The target is a c-type cytochrome from Pseudomonadota.

Target sequence: MRFALGAAVLIVVSGRLLASDADGQAALELGKDVFTSLAEPRCSVCHTLADAGAAGKVGPSLDEQQPTEDDVKLSIMEGGGVMPPYAGILTPEQIDAVAKYVSSVAGKTQ

Starting minibinder sequence: PEDFKEELRRLLEENGLSSDEDLEFLMEMYEIFKEQYLKENGASPEDEEALEEAERQFMRIAPYFIRYLLRKRRRQ

This is the structural model for those sequences.
Amino acid sequence: MRFALGAAVLIVVSGRLLASDADGQAALELGKDVFTSLAEPRCSVCHTLADAGAAGKVGPSLDEQQPTEDDVKLSIMEGGGVMPPYAGILTPEQIDAVAKYVSSVAGKTQ
Amino acid sequence: PEDFKEELRRLLEENGLSSDEDLEFLMEMYEIFKEQYLKENGASPEDEEALEEAERQFMRIAPYFIRYLLRKRRRQ
């Protein structure tokens, strides 16, 4: 009889994992929105990224570079070469979201 | 258009960059930027409001092109 209570705990753990996946999907959607619309200038105007339908050629192609999430975040925050910094312009949430989005889709046909 | 080119020339000269090659570089970068900006906004090349906005946005990033040119010059 005392062992029947263990099954309820497993159900609660499963619910937490599903919520975590939903948060991840929302971050990817925000990241794409930042890339194509919310940043000014938009990332898509200067960068090529096929998942976003972006064909900008001022900056490097992200599909060729395939940067890591940390590389994207650093570049967005600090700028580099001809890229302006977006720290203080985009929110930390927006920067994190676009870094996650770009790193997850760059060079990967969907 | 000619007024924007003169604005870019003035910005270059204020930073010690007076060569025709540097201005040509900036104008080429602007044309590449403008083409994609207009396409994404669904704007024609004759849409003056969109052109003015493209110029305004490029002017925000023009100092970083100048920084690039100055760094390239120091490496020589």
């Amino acid at each position: 009889m005392r062992f029947a209570l263990g099954a309820a705990v497993l159900i609660v753990v499963s619910g937490r994992l599903l919520a975590s996946d939903a948060d991840g999907q929302a971050a990817l959607e925000l990241g794409k929105d930042v890339f194509t619309s919310l940043a000014e200038p938009r990332c898509s105007v200067c960068h090529t990224l096929a998942d976003a339908g972006a064909a900008g050629k001022v900056g490097p192609s992200l599909d060729e570079q395939q940067p890591t999430e940390d590389d994207v975040k650093l570049s967005i925050m600090e700028g580099g070469g001809v890229m302006p910094p977006y720290a203080g312009i985009l929110t930390p949430e927006q920067i994190d979201a676009v870094a996650k989005y770009v790193s997850s889709v760059a060079g990967k046909t969907q | 258009p000619e007024d924007f080119k003169e604005e870019l020339r003035r910005l270059l000269e204020e930073n010690g960059l007076s060569s025709d090659e540097d201005l040509e570089f900036l104008m080429e970068m602007y044309e590449i930027f403008k083409e994609q900006y207009l396409k994404e906004n669904g704007a024609s090349p004759e849409d003056e409001e969109a052109l003015e906005e493209a110029e305004r946005q490029f002017m925000r990033i023009a100092p970083y092109f100048i920084r690039y040119l100055l760094r390239k010059r120091r490496r020589q």

Every structure described here, and every gain, loss or tie, was estimated by computation rather than measured.

## Variant 1: F33R, Q57R and R60E

The first variant changed the binder at three places, F33R, Q57R and R60E, and was far inferior by the score to its parent sequence, the starting design. In the parent, F33 on helix 2 had nestled against target P41, V45, C46 and V58. On helix 3, Q57 had hydrogen-bonded to target E40, which R60 only grazed. The variant could not be placed reliably on the target. Putting a charge into the nonpolar patch around position 33 was a plausible cause, though it was not tested alone.

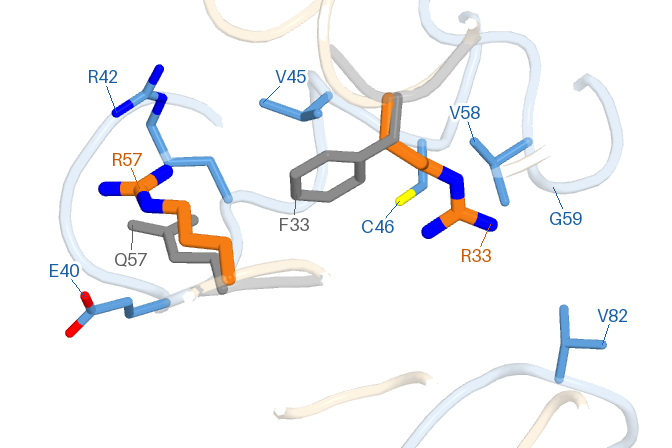
F33R and Q57R overlaid on the parent's pose near target E40, V45, C46 and V58, with old side chains in gray, new ones in orange and target residues in blue. Each close-up shows one of several predicted models, with close polar atoms joined by dashes; a bond that most other predictions lack is treated as absent in the text.

## Variant 2: Y37F

Y37F, on binder helix 2, was about level with the parent sequence by the score and was not kept. Both rings rested against target V45, which suggested that the tyrosine hydroxyl added little in this setting.

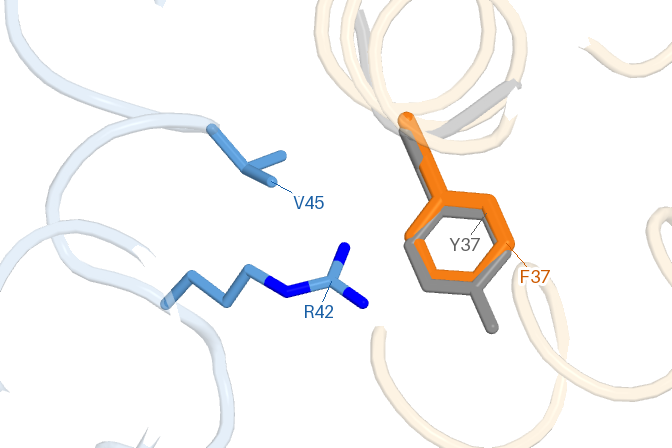
Y37F beside target R42 and V45.

## Variant 3: E40Y and Y64S

Pairing E40Y with Y64S made the binder much inferior by the score. Its own E40 had formed a salt bridge with target R42 and a hydrogen bond with target S44, while Y64 had covered target V82, P84 and P85. No dependable pose emerged. Tyrosine lacks the charge for that bridge, and serine offers little surface to prolines, so either change could have hurt.

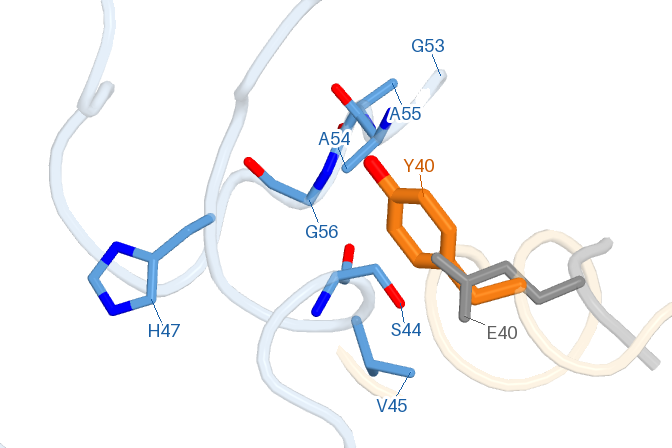
E40Y superimposed on the parent's pose near target S44, V45 and A55.

## Variant 4: Q36E, K39R and E40Q

Three helix 2 changes, Q36E, K39R and E40Q, roughly tied with the parent sequence by the score. E36 retained the contacts with target V45, A55 and G56 and hydrogen-bonded to the A55 backbone. R39 reached the backbone of target G53, where lysine had made no lasting contact. Q40 still bonded to target S44 but gave up the R42 salt bridge, and binder F33 slipped off target P41. Gains and losses may have cancelled, and the parent stayed.

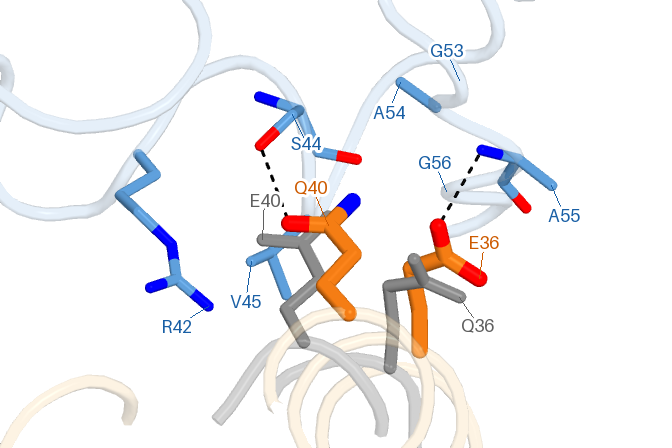
Q36E and E40Q among target R42, S44, V45 and A55.

## Variant 5: E53N, R56F and Q57E

With E53N, R56F and Q57E on helix 3, the binder was far inferior by the score. Its E53 had sat close to the like-charged target E40, its Q57 had hydrogen-bonded to that same residue, and its R56 had had no regular partner. The variant's placement was uncertain, but it may have traded one repulsion for another at position 57 while also shedding a positive charge.

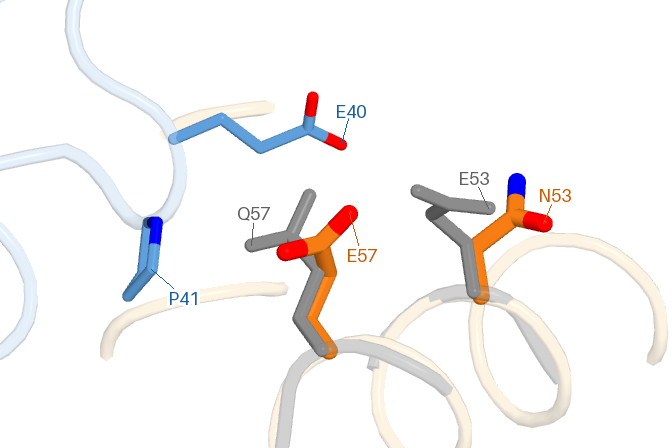
Q57E and E53N laid over the parent's pose beside target E40 and P41.

## Variant 6: E40D, R67Y and Y68R

The combination of E40D, R67Y and Y68R proved greatly inferior by the score. It shortened the binder acid that had reached target R42 and S44, replaced the arginine bonded to the target's G81 backbone, and removed a ring from target V82. Without a trustworthy pose, the damage could not be traced to particular contacts.

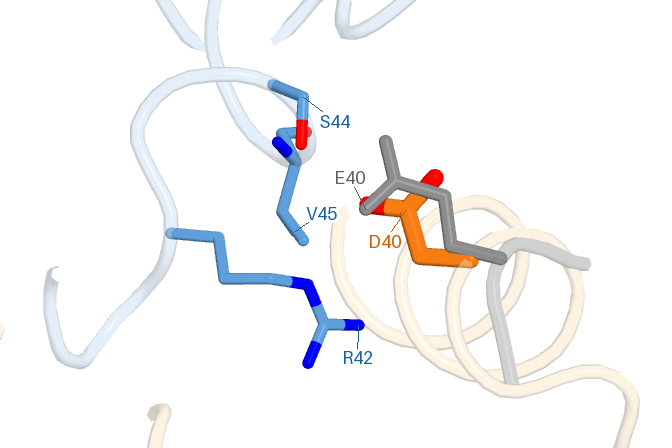
E40D mapped onto the parent's pose with target R42, S44 and V45.

## Variant 7: K39R and E40Q

K39R and E40Q together were far inferior by the score. The pair removed the charge that had bridged to target R42, and no convincing binding arrangement was found. Variant 4 had differed only by also carrying Q36E and had held level, so glutamate at binder position 36 appeared to compensate in this background.

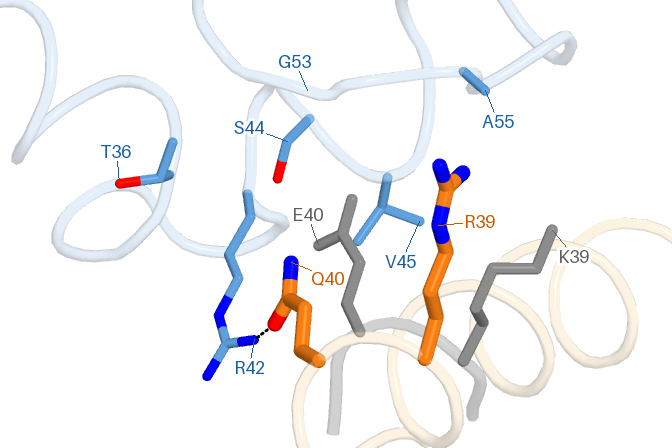
E40Q and K39R with target R42, S44, V45 and G53.

## Variant 8: E40Q, F65A and Y68E

A variant carrying E40Q, F65A and Y68E was superior by the score and became the parent sequence. Q40 lost the bridge to target R42 but hydrogen-bonded to both the side chain and backbone of target S44. A65 touched target V82 without reaching V58 as phenylalanine had, and E68 lay against target G81 instead of V82.

Elsewhere, binder M29 met target V58, and binder Q57 and R60 met target P41. Q57 lost its hydrogen bond to target E40, and binder I61 left target P84. Removing two bulky rings may have let the helices resettle, but no single change could be credited.

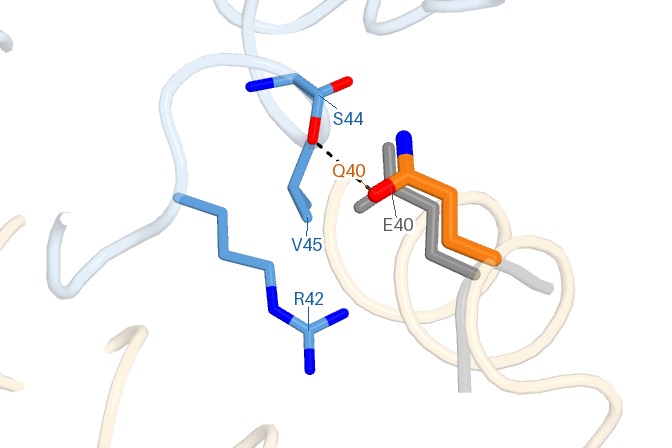
E40Q next to target R42, S44 and V45.

## Variant 9: Q36E

On its own, Q36E was superior by the score, and it was carried forward. Glutamine and glutamate both lay along target V45, A55 and G56 and bonded to the A55 backbone. Binder Y37 picked up target R42, while Q40 let go of target V45. These small shifts did not clearly explain the gain. The negative charge may have suited the loop's backbone NH groups and nearby target K57.

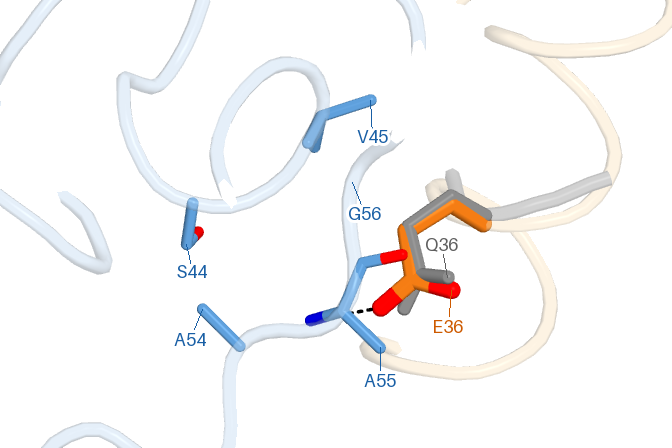
Q36E against target V45, A55 and G56.

## Variant 10: Q40L, A65L and R67L

Introducing three leucines, Q40L, A65L and R67L, left the design far inferior by the score. L40 touched target S44 and V45 but could not reproduce glutamine's hydrogen bonds. L65 pressed more fully on target V82, L67 lost a faint contact with target G81, and binder I32 came off target V58. The added nonpolar contact apparently failed to repay those losses.

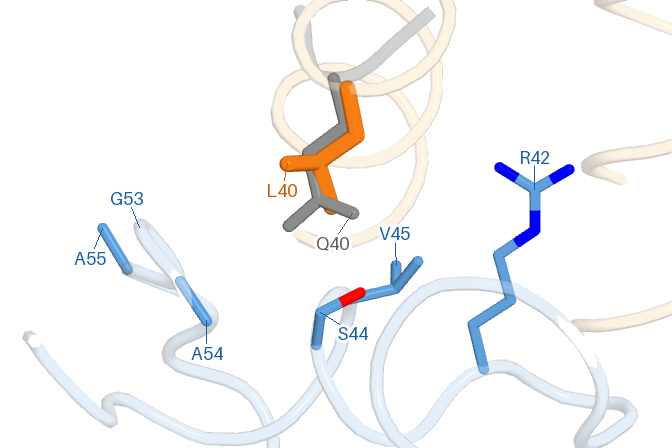
Q40L near target R42, S44 and V45.

## Variant 11: E36Q, Y37F and Y64W

By the score, the variant with E36Q, Y37F and Y64W was much inferior to the parent sequence. Q36 lacked the bond to the target's A55 backbone here, and F37 held target V45 but lost R42. W64 kept tyrosine's partners and added target M83. Because the variant also undid the helpful Q36E change, it gave no clean verdict on tryptophan.

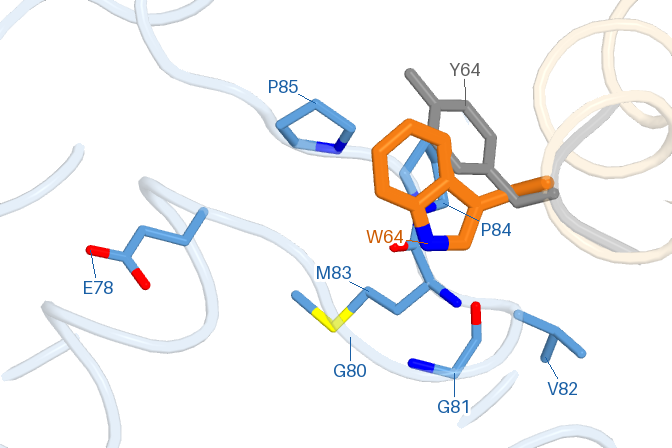
Y64W alongside target V82, M83, P84 and P85.

## Variant 12: I32L, F33N and Q40M

I32L, F33N and Q40M, all on helix 2, gave a binder that was inferior by the score, and by a wide margin. L32 kept target V58 but lost K57. N33 retained only V45 from the target patch that phenylalanine had covered. M40 touched target S44 and A54 without hydrogen bonding. Losing both nonpolar coverage and polar anchoring probably contributed.

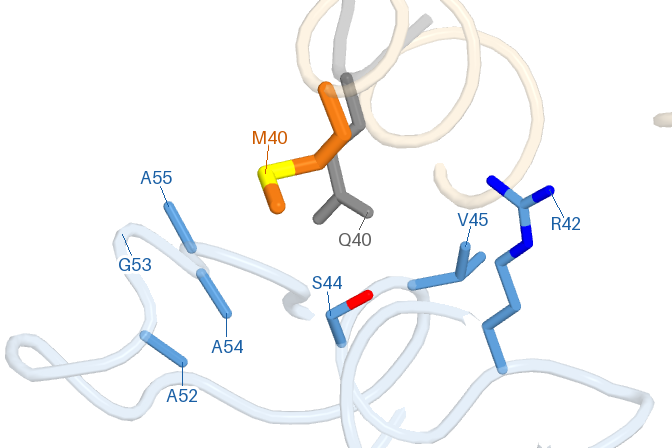
Q40M among target S44, V45 and A54.

## Variant 13: A65P

The single change A65P was far inferior by the score. Proline made fuller contact with target V82 than alanine had, but binder Y37 lost target R42 and binder R60 lost target P41. Proline cannot donate the backbone hydrogen bond a helix relies on, so distortion of helix 3 was a likely explanation.

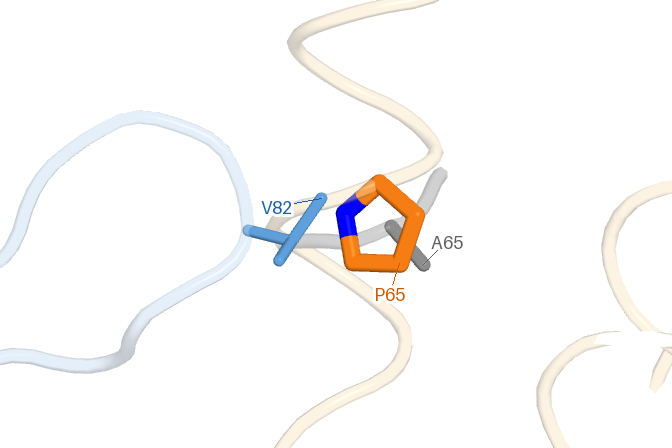
A65P facing target V82.

## Variant 14: Q57I and Y64N

Changing helix 3 with Q57I and Y64N produced a design that was inferior by the score. I57 touched target E40 and P41 but lacked glutamine's bond to the target's R42 backbone. N64 gained a bond to the backbone of target V82 while abandoning P84 and P85. Binder F33 and R60 also lost target P41, so reduced coverage of the prolines may have outweighed the new bond.

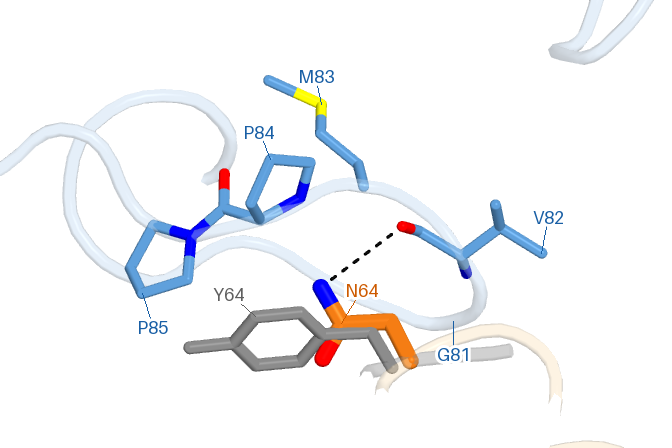
Y64N near target V82, P84 and P85.

## Variant 15: E36F, Y64L and R67S

E36F, Y64L and R67S were together greatly inferior by the score. They removed the acid bonded to target A55, the ring over target V82, P84 and P85, and an arginine that just brushed target G81. The modelled pose was too doubtful to show what replaced those contacts.

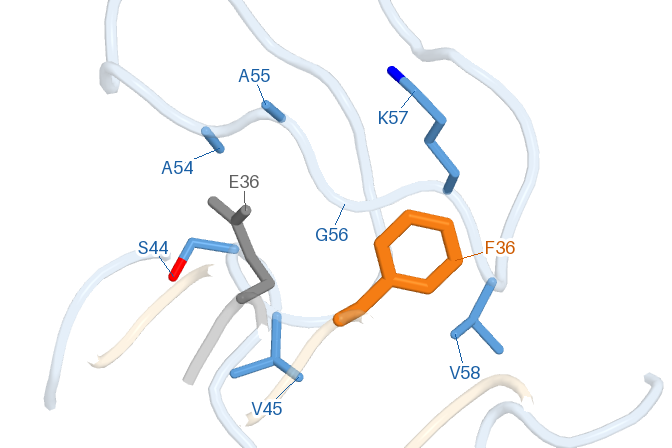
E36F with target V45, A55, G56 and K57.

## Variant 16: E36D

Shortening one binder side chain, E36D, made the variant far inferior by the score. Aspartate stayed against target V45 and G56 and gained both a salt bridge and a backbone hydrogen bond with target K57. However, it lost target A55, and binder Y37 lost target R42. With the charge unchanged, glutamate's reach seemed to matter more than a new salt bridge.

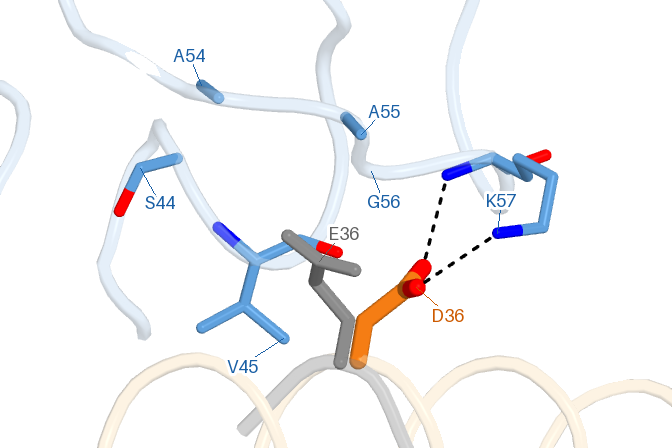
E36D beside target V45, A55, G56 and K57.

## Variant 17: E36W and Y37D

The neighboring changes E36W and Y37D were much inferior to the parent sequence by the score. A bulky ring replaced the acid bonded to the target's A55 backbone, and a short acid replaced the ring lying on target R42 and V45. No reliable pose resulted, though both swaps looked chemically mismatched to their sites.

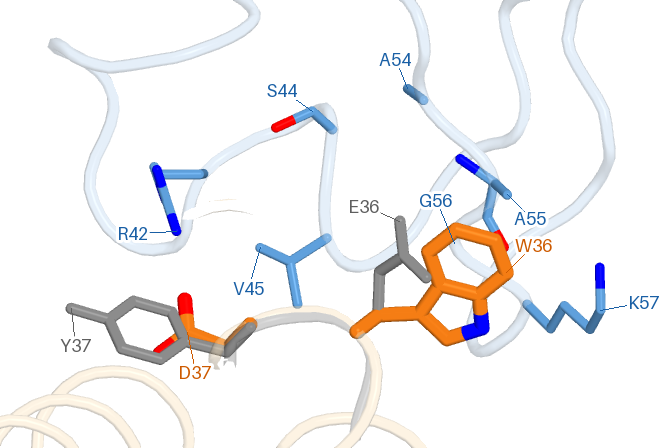
E36W and Y37D overlaid on the parent's pose near target R42, V45, A55 and G56.

## Variant 18: R60L, I61M and R73K

R60L, I61M and R73K, on helix 3, yielded a variant superior by the score, and all three entered the parent sequence. L60 touched target E40 as well as arginine's former partner, P41. Where isoleucine had met target P41, M61 reached target V58, V82 and P84. Binder E68 also gained target V82, while position 73 made no persistent contact before or after. Flexible methionine may have fitted the nonpolar surface better, although its effect was not isolated.

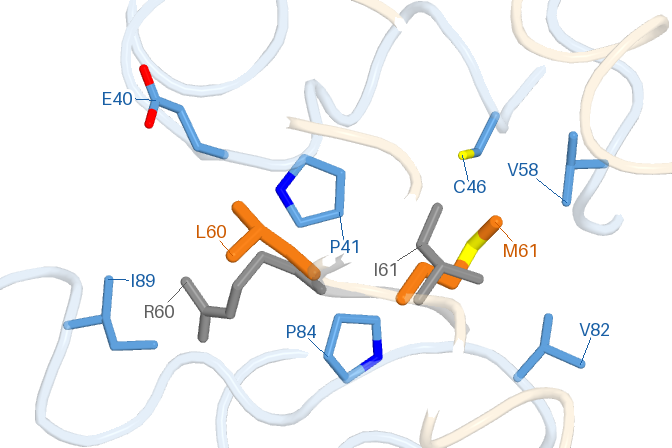
I61M and R60L among target E40, P41, V58, V82 and P84.

## Variant 19: K39R and N41E

With K39R and N41E on helix 2, the binder was superior by the score, and both changes were kept. K39 had only skimmed target A55, whereas R39 hydrogen-bonded to the target's G53 backbone. E41 turned asparagine's hydrogen bond with target R42 into a salt bridge, and binder M29 gained target V82. The pair may have helped partly by restoring, from an adjacent position, the charge pairing given up with E40Q.

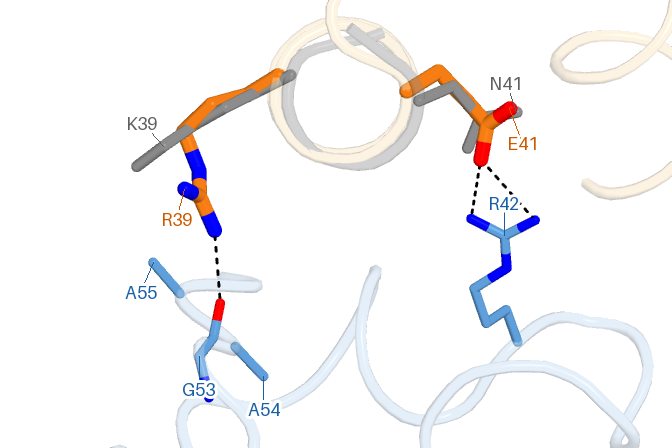
K39R and N41E with target R42, G53 and A55.

## What the predictions favor

Variant 19 was the best design overall, far superior to the start by the score and with a confidently predicted interface. It carried Q36E, K39R, E40Q, N41E, R60L, I61M, F65A, Y68E and R73K.

Final sequence: PEDFKEELRRLLEENGLSSDEDLEFLMEMYEIFKEEYLRQEGASPEDEEALEEAERQFMLMAPYAIRELLRKKRRQ

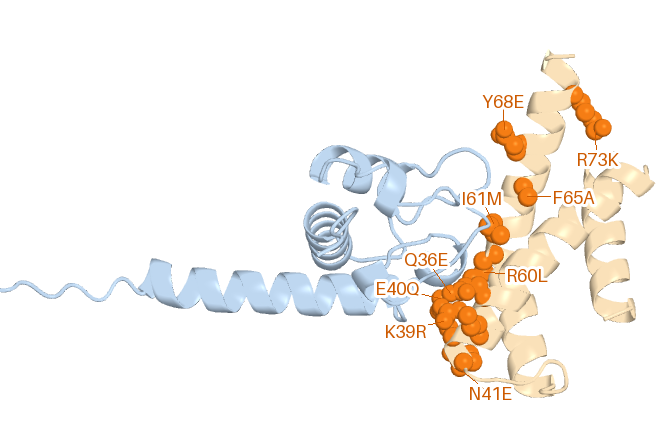
The whole final complex, with the target in pale blue, the binder in pale orange and side chains that differ from the start as orange spheres.

The predictions favor a binder that covers the target's exposed valines and prolines with nonpolar side chains. That means F33 over target P41, V45, C46 and V58, and Y64 over target V82, P84 and P85, supported by binder M29, I32, L60, M61 and a ring at position 37. A small alanine suffices at binder position 65.

Around that core, they favor polar groups of the right length. The clearest case is glutamate at binder position 36, reaching the target's A55 backbone. Evidence from combined changes also supports binder Q40 at target S44, R39 at the target's G53 backbone, and binder E41 and Q57 at the side chain and backbone of target R42, respectively.

The predictions directly disfavor aspartate at binder position 36 and proline at 65. Less certainly, since these came with other changes, they disfavor polar residues at 33, aromatic rings at 36, nonpolar residues at 40 and loss of the ring at 64.